Student: The surface this nanobody covers is a patch made almost entirely of loops, on a YbhB/YbcL family Raf kinase inhibitor-like protein from Actinomycetes.

The target is: MTPHEPAREGSIRVTGGTGDDCCVQPGVNEGDEIPRRFTCDGIDVSPPLNFTGLPEQTAELAVLVEDPDAPTGTFTHWVMWGIEPDLSGLGEGEAPTGAVQGRNDFGRRAYGGPSPPRGRSHRYVFEVLALSEPLGLAEGASAADLRRATAGKVLASGRLTGRYRRG

The starting binder is: QVQLVETGGGSVQAGDSLTLSCAASERISSDYILGWYRQVPGKEREPVAALLVSDDRTNYADSVEGRFTISRDNAKNTMYLRMSSLKPEDTAVYYCAAEDLSRGYGSELYWGQGTQVTVSS

Modelled complex:
């Protein structure tokens, strides 16, 4: 029986996906502007994401999308957990079977796309957490609730940062 | 459409305090972000302070942290910016702003017409 040493948190590679197939829309690229489709100025659907480097011990995935540049401080656009660990990504607009969505700072249990004030470019950080055990977090929990519930349980994490400016 | 009117601007000396008020034409529901911005001629309008109405979470620009306080009085339908320890660098036109989150579209900010604050050394 291998003892559990406190291991360093590993790294997950998170990149933009290209959705399923026939209707290719570019996903989010690191450091680049987020395609309008995934923002308040488009159809406001979550972008496709790919994950690689998930530890084999991963029991659950969580996704968190935040704008650290918002006037209110960090503004939460998406909170989701309960994601099966054998997934290598999410499709456009996908909430996988069994996944649980928390409440974003628009007050919705869903993805809300970039909607920054006109003029300034904001960063949007798509973070994926690989968790050592399932969360017992109730539907509608906040990003703060998620971060508290994941404390000590994160085996690896990764980020993909896009930018968006309105106007 | 929400209309916003700022009052309370003026000329003061460095180290003084000043409170700006922003009256809204309609009731501000829990689905709003309230804010103060400022603009120096020839520069971009920059955020100063913001308040998320649903839980009263606030945030401030680094340059004003610890000196400025955003607040609201729901009964008077008014938000405030209390500015203390004013510096000449705080000289600007100050705008209040409101964003209605209930539509899910984001960021149509409703703006006031601005009030001048001048801080002399």
């Amino acid at each position: 029986m291998t003892p559990h040493e406190p291991a360093r948190e590993g790294s997950i590679r998170v990149t933009g996906g290209t959705g399923d197939d026939c209707c290719v829309q570019p996903g989010v690229n690191e450091g680049d502007e987020i395609p309008r489709r995934f923002t308040c100025d488009g159809i406001d659907v979550s972008p496709p994401l790919n994950f690689t480097g998930l530890p084999e011990q991963t029991a659950e995935l969580a996704v968190l999308v935040e704008d650290p540049d918002a006037p209110t401080g960090t503004f939460t656009h998406w909170v989701m957990w309960g994601i099966e660990p054998d997934l290598s990504g999410l499709g456009e607009g996908e909430a996988p079977t069994g996944a649980v969505q928390g409440r974003n700072d628009f007050g919705r249990r869903a993805y809300g796309g970039p909607s920054p004030p006109r003029g300034r470019s904001h960063r949007y950080v798509f973070e994926v957490l690989a968790l050592s055990e399932p969360l017992g977090l109730a539907e509608g929990a906040s990003a703060a609730d998620l971060r508290r519930a994941t404390a000590g349980k994160v085996l690896a994490s990764g980020r993909l940062t896009g930018r968006y400016r309105r106007g | 459409q929400v209309q916003l009117v700022e009052t309370g601007g003026g000329s003061v000396q460095a180290g003084d305090s000043l409170t700006l008020s922003c009256a809204a034409s309609e009731r501000i529901s829990s689905d709003y972000i309230l804010g103060w911005y400022r603009q120096v001629p020839g520069k971009e309008r920059e955020p100063v302070a913001a308040l998320l109405v649903s839980d009263d979470r606030t945030n401030y620009a680094d340059s004003v942290e610890g000196r400025f306080t955003i607040s609201r009085d729901n009964a008077k339908n008014t938000m405030y910016l209390r500015m203390s320890s004013l510096k000449p660098e705080d000289t600007a036109v100050y705008y209040c702003a409101a964003e209605d989150l209930s539509r899910g579209y984001g960021s149509e900010l409703y703006w006031g017409q601005g009030t001048q604050v001048t801080v002399s050394s």

Numbering is sequential along each chain, without an antibody scheme. How is each replacement judged?

Tutor: Against the template, the best design so far. All structures and effects on binding are computed, not measured.

Student: What does p.Gly106Arg do in CDR3?

Tutor: It is predicted to improve binding and gives the new template. With glycine, the binder has no reliable placement. Arg106 forms a salt bridge with target Asp67, hydrogen-bonds to the backbone of target Ser115 and rests against Ser115 and Pro116. Its reach and charge plausibly supply an anchor.

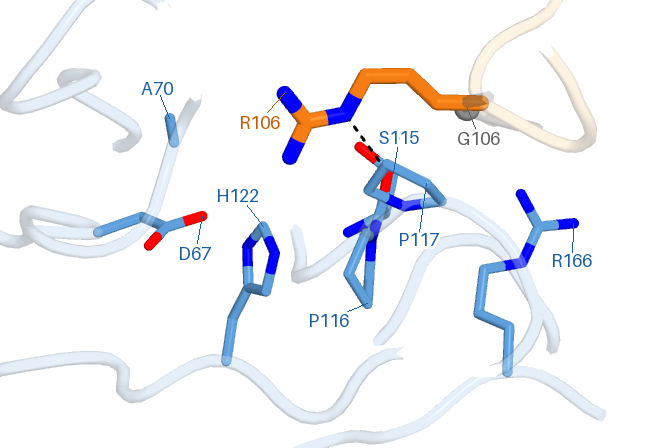
Replacement p.Gly106Arg near target Asp67, Ser115 and Pro116, with the old side chain gray, the new one orange and target residues blue. Each close-up shows one of several predicted models, with close polar atoms joined by dashes; only those that persist from model to model count as bonds in the text.

Student: And p.Gly104Met + p.Tyr105Asn + p.Ser107Arg, in the same loop?

Tutor: Predicted binding is essentially unchanged, so the template stays. Gly104 and Ser107 only graze the target, whereas Met104 lies against target Phe106 and Arg108, and Arg107 hydrogen-bonds to target Ser115. Position 105 trades packing against target Cys40 for a backbone hydrogen bond to target Arg166. Binder Arg57 loses its hydrogen bond to target Thr74, so gains and losses may cancel.

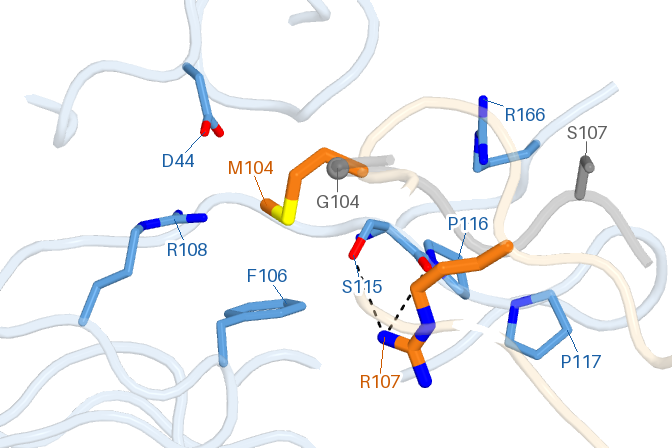
Replacements p.Gly104Met + p.Ser107Arg with target Phe106, Arg108 and Ser115.

Student: What about p.Leu52Asp in CDR2?

Tutor: The modelled interaction gets much weaker, and no dependable pose remains. Leu52 sits against target Asp105, so an aspartate here probably brings two negative charges together.

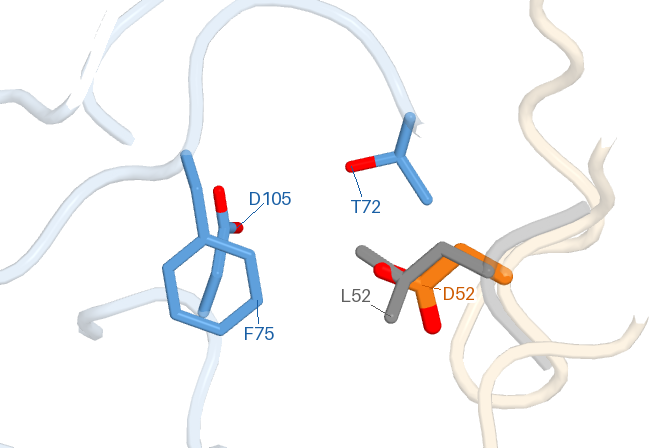
Replacement p.Leu52Asp with target Thr72, Phe75 and Asp105.

Student: How does p.Leu52Ile + p.Leu101Tyr + p.Tyr105Asp fare?

Tutor: Predicted binding is greatly reduced, and the placement becomes uncertain. In the template, these residues touch target Asp105, Phe75 and Cys40, respectively. Altered branching, extra bulk or new charge could each disturb that fit, and this step cannot separate them.

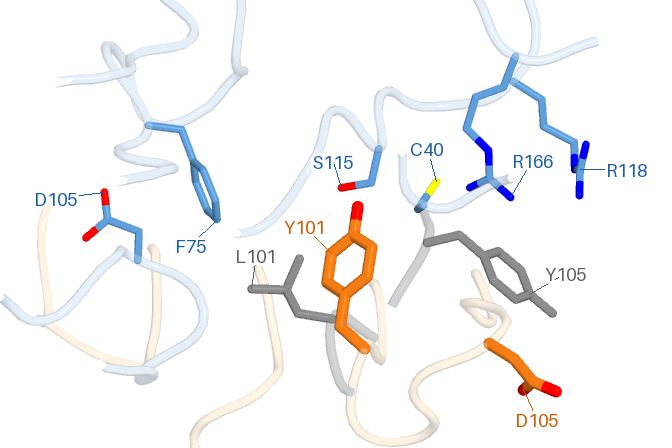
Replacements p.Leu101Tyr + p.Tyr105Asp with target Cys40 and Phe75.

Student: And p.Ile33Pro in CDR1?

Tutor: It is predicted to impair binding severely, leaving no trustworthy pose. Ile33 rests on target Thr72. Proline restricts the backbone and lacks an amide hydrogen, so it may distort the loop as well as lose that contact.

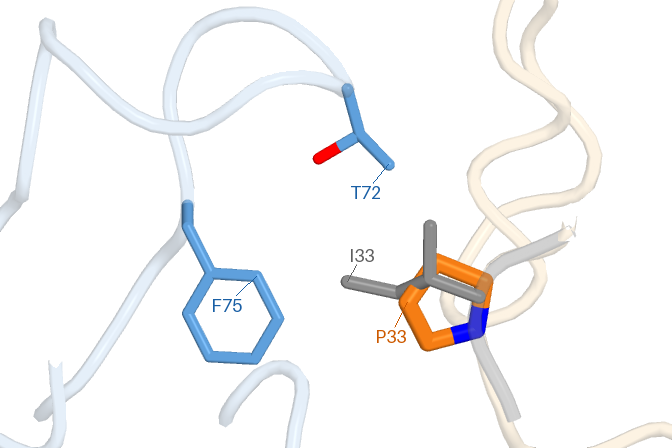
Replacement p.Ile33Pro beside target Thr72 and Phe75.

Student: What follows from p.Leu51Pro + p.Leu52Met + p.Arg106Lys?

Tutor: A far weaker modelled interaction, with no settled placement. In the template, Leu51 only brushes target Thr72, Leu52 meets target Asp105, and Arg106 pairs with target Asp67. Lysine keeps the charge but has fewer hydrogen-bond donors, while proline might deform CDR2. No single replacement can be blamed.

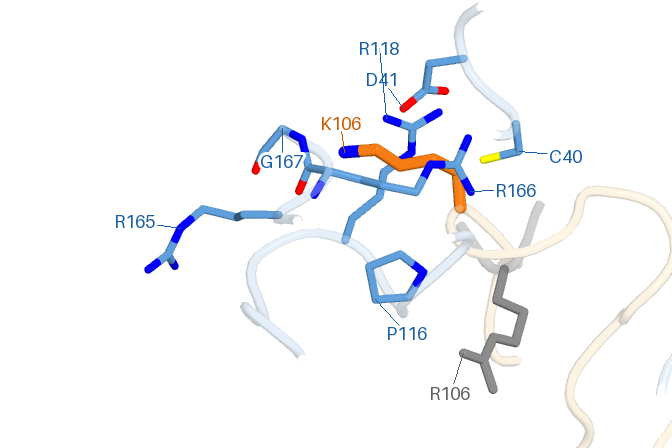
Replacement p.Arg106Lys with target Pro116, Arg118 and Arg166.

Student: What about p.Ala50Leu + p.Thr58Tyr + p.Ser107Tyr?

Tutor: Predicted binding is reduced and the pose is unreliable, so the template still carries only p.Gly106Arg. In CDR2, Ala50 fits against target Pro71 and Thr72, and Thr58 skims Thr72. Larger side chains may crowd that target loop.

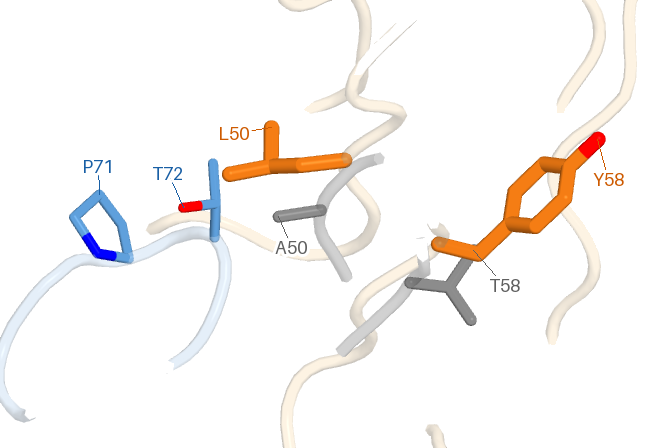
Replacements p.Ala50Leu + p.Thr58Tyr beside target Pro71 and Thr72.

Student: And p.Ser107Tyr alone?

Tutor: The modelled interaction stays about level, and the template is kept. Serine grazes target Arg118 and Arg166, and tyrosine only Arg166, while binder Leu101 gains contact with target Phe106. This suggests that the previous loss involves position 50 or 58.

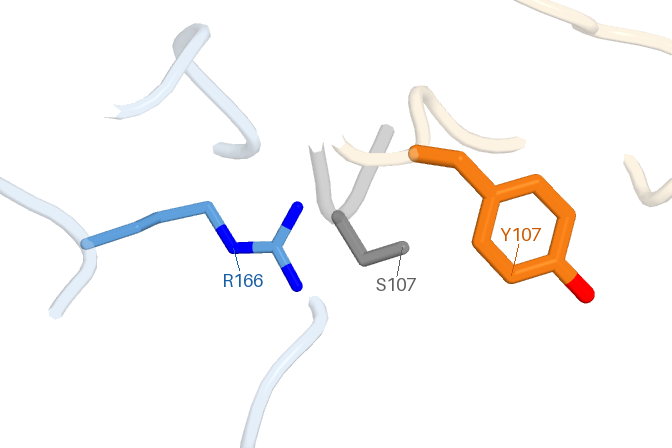
Replacement p.Ser107Tyr near target Arg166.

Student: What does p.Ser54Leu do in CDR2?

Tutor: The modelled interaction gets much stronger, and this becomes the template. Serine has no steady contact, but leucine lies against target Asp105 and Gly107. The pose shifts, and binder Arg103 gains a salt bridge to target Asp44 and packs against target Arg108, despite their like charges. Leucine's larger nonpolar surface and the repositioning may both contribute.

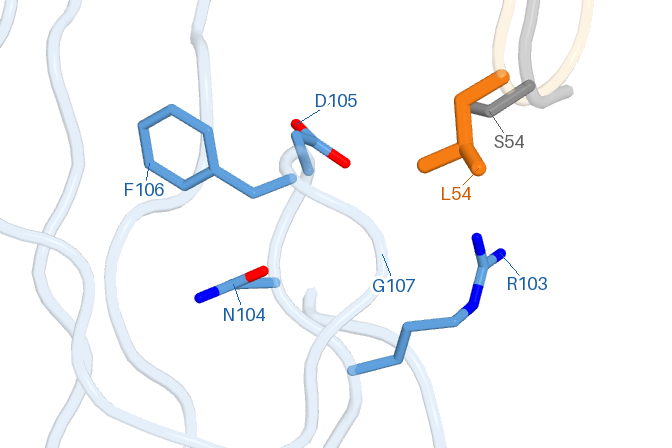
Replacement p.Ser54Leu with target Asp105, Phe106 and Gly107.

Student: How about p.Ile33Thr?

Tutor: That is predicted to impair binding. Ile33 now touches both Thr72 and Phe75 of the target, while threonine keeps only Thr72. The smaller, more polar side chain seems a poorer partner for the aromatic ring.

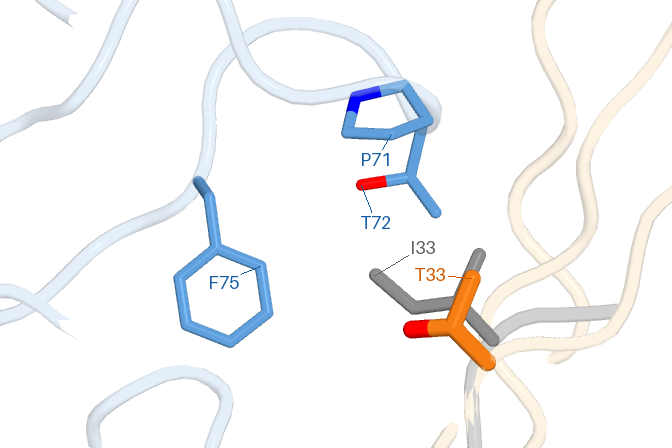
Replacement p.Ile33Thr with target Pro71, Thr72 and Phe75.

Student: And p.Thr58Ser + p.Ser107Tyr + p.Leu109Glu?

Tutor: Predicted binding is improved, and all three enter the template. Positions 58 and 107 give up their faint contacts. In CDR3, Leu109 has no steady partner, whereas Glu109 rests on target Pro117 and hydrogen-bonds to the backbone of target Arg118. That could explain the gain, but no step tests it alone.

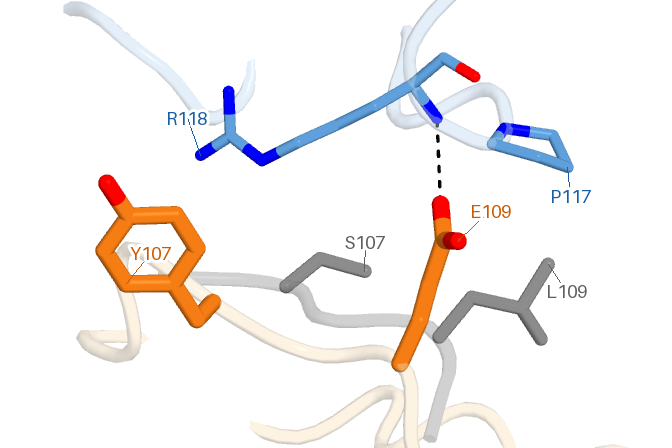
Replacements p.Ser107Tyr + p.Leu109Glu near target Pro117 and Arg118.

Student: What happens with p.Ser102Arg in CDR3?

Tutor: Predicted binding is about the same. Neither side chain holds a contact with the target, and the template keeps serine.

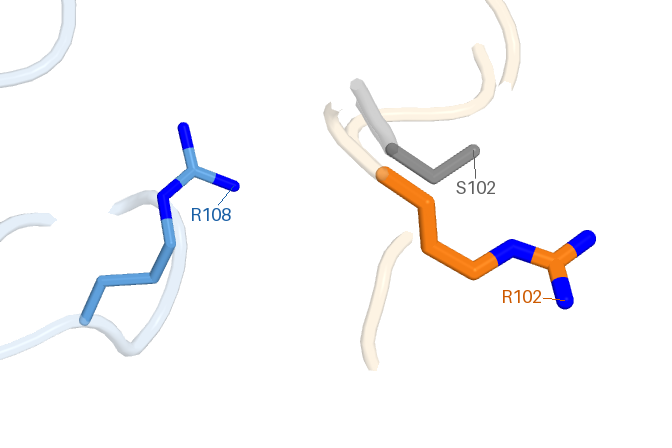
Replacement p.Ser102Arg with target Arg108.

Student: And p.Asp31Phe in CDR1?

Tutor: The modelled interaction gets weaker. Asp31 grazes target Phe106, while phenylalanine finds no steady partner. Binder Tyr32 gains packing against target Phe75 and Phe106, but binder Leu101 leaves Phe75. Binder Arg106 also loses a backbone hydrogen bond to target Arg166 and approaches the like-charged target Arg118, so the cost may be indirect.

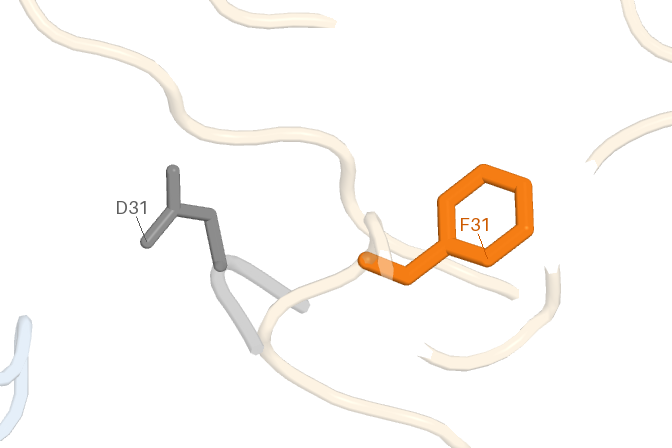
Replacement p.Asp31Phe, with no target residue close enough to draw.

Student: What about p.Asn59Ser in CDR2?

Tutor: Predicted binding is reduced, so asparagine stays. Asn59 hydrogen-bonds to the backbone of target Pro71 and lies against target Thr72 and Gly73. Serine retains only the Thr72 contact, probably because it is too short.

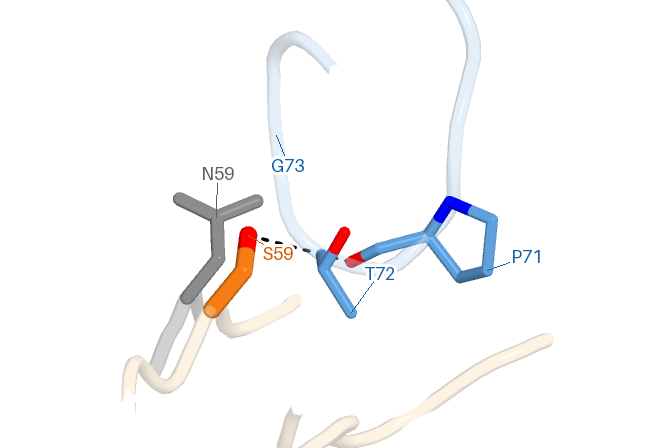
Replacement p.Asn59Ser beside target Pro71, Thr72 and Gly73.

Student: And p.Asp31Ile?

Tutor: It is predicted to improve binding and is carried forward. Isoleucine loses the faint touch on target Phe106 and makes no steady contact. As with phenylalanine, binder Tyr32 gains target Phe75 and Phe106, and binder Leu101 leaves Phe75. Here, though, binder Leu52 also reaches Phe75, and binder Asp55 no longer sits near the like-charged target Asp105. These changes may outweigh binder Arg103 losing its salt bridge to target Asp44. The contacts do not explain why the two replacements rearrange the interface differently.

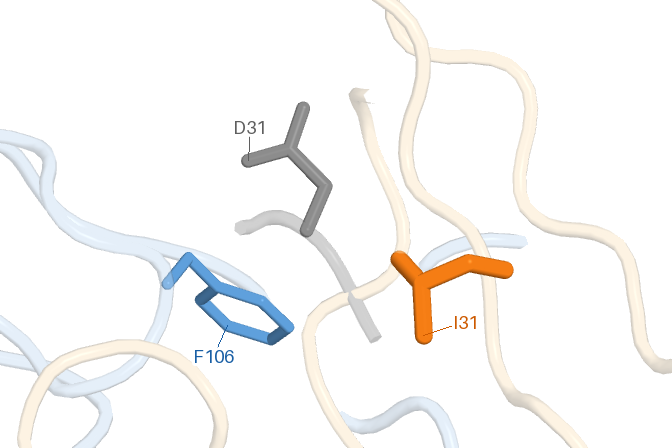
Replacement p.Asp31Ile with target Phe106.

Student: Which design is best overall?

Tutor: The one carrying p.Asp31Ile + p.Ser54Leu + p.Thr58Ser + p.Gly106Arg + p.Ser107Tyr + p.Leu109Glu. Its modelled interaction is far stronger than at the start, and its interface is confidently predicted.

Its sequence is: QVQLVETGGGSVQAGDSLTLSCAASERISSIYILGWYRQVPGKEREPVAALLVLDDRSNYADSVEGRFTISRDNAKNTMYLRMSSLKPEDTAVYYCAAEDLSRGYRYEEYWGQGTQVTVSS

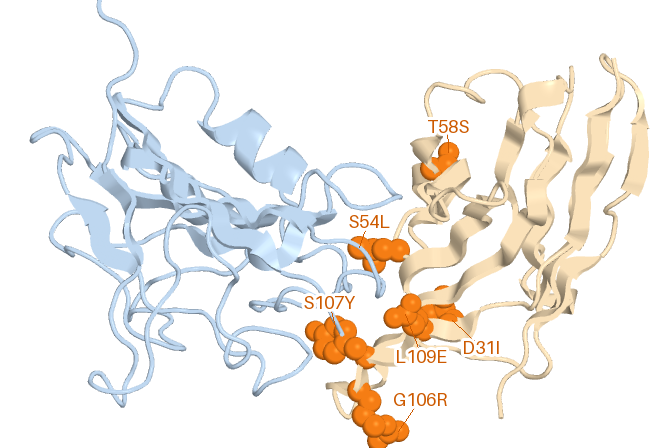
The whole final complex, with the target pale blue, the binder pale orange and side chains that differ from the start as orange spheres.

Student: So what does this target want from a binder?

Tutor: The predictions favor nonpolar packing around target Thr72, Phe75 and Phe106, supplied by binder Tyr32, Ile33, Leu52 and Leu101, with Leu54 extending it over target Asp105 and Gly107. Beside target Pro71, they favor Asn59 for its hydrogen bond, and probably a small residue at 50. At 31, isoleucine is preferred to aspartate or phenylalanine, apparently indirectly.

Polar contacts complete the final model. Binder Arg57 pairs with target Asp105, and Glu109 with target Arg118. Binder Tyr105 lies against target Arg108, while Tyr107 now hydrogen-bonds to target Asp44 and nestles among target Cys40, Phe106 and Ser115. Arginine at 106 is favored over glycine, although its early contacts do not persist.

The predictions argue against aspartate at 52, proline or threonine at 33, serine at 59 and, less certainly, added bulk at 50 or 58.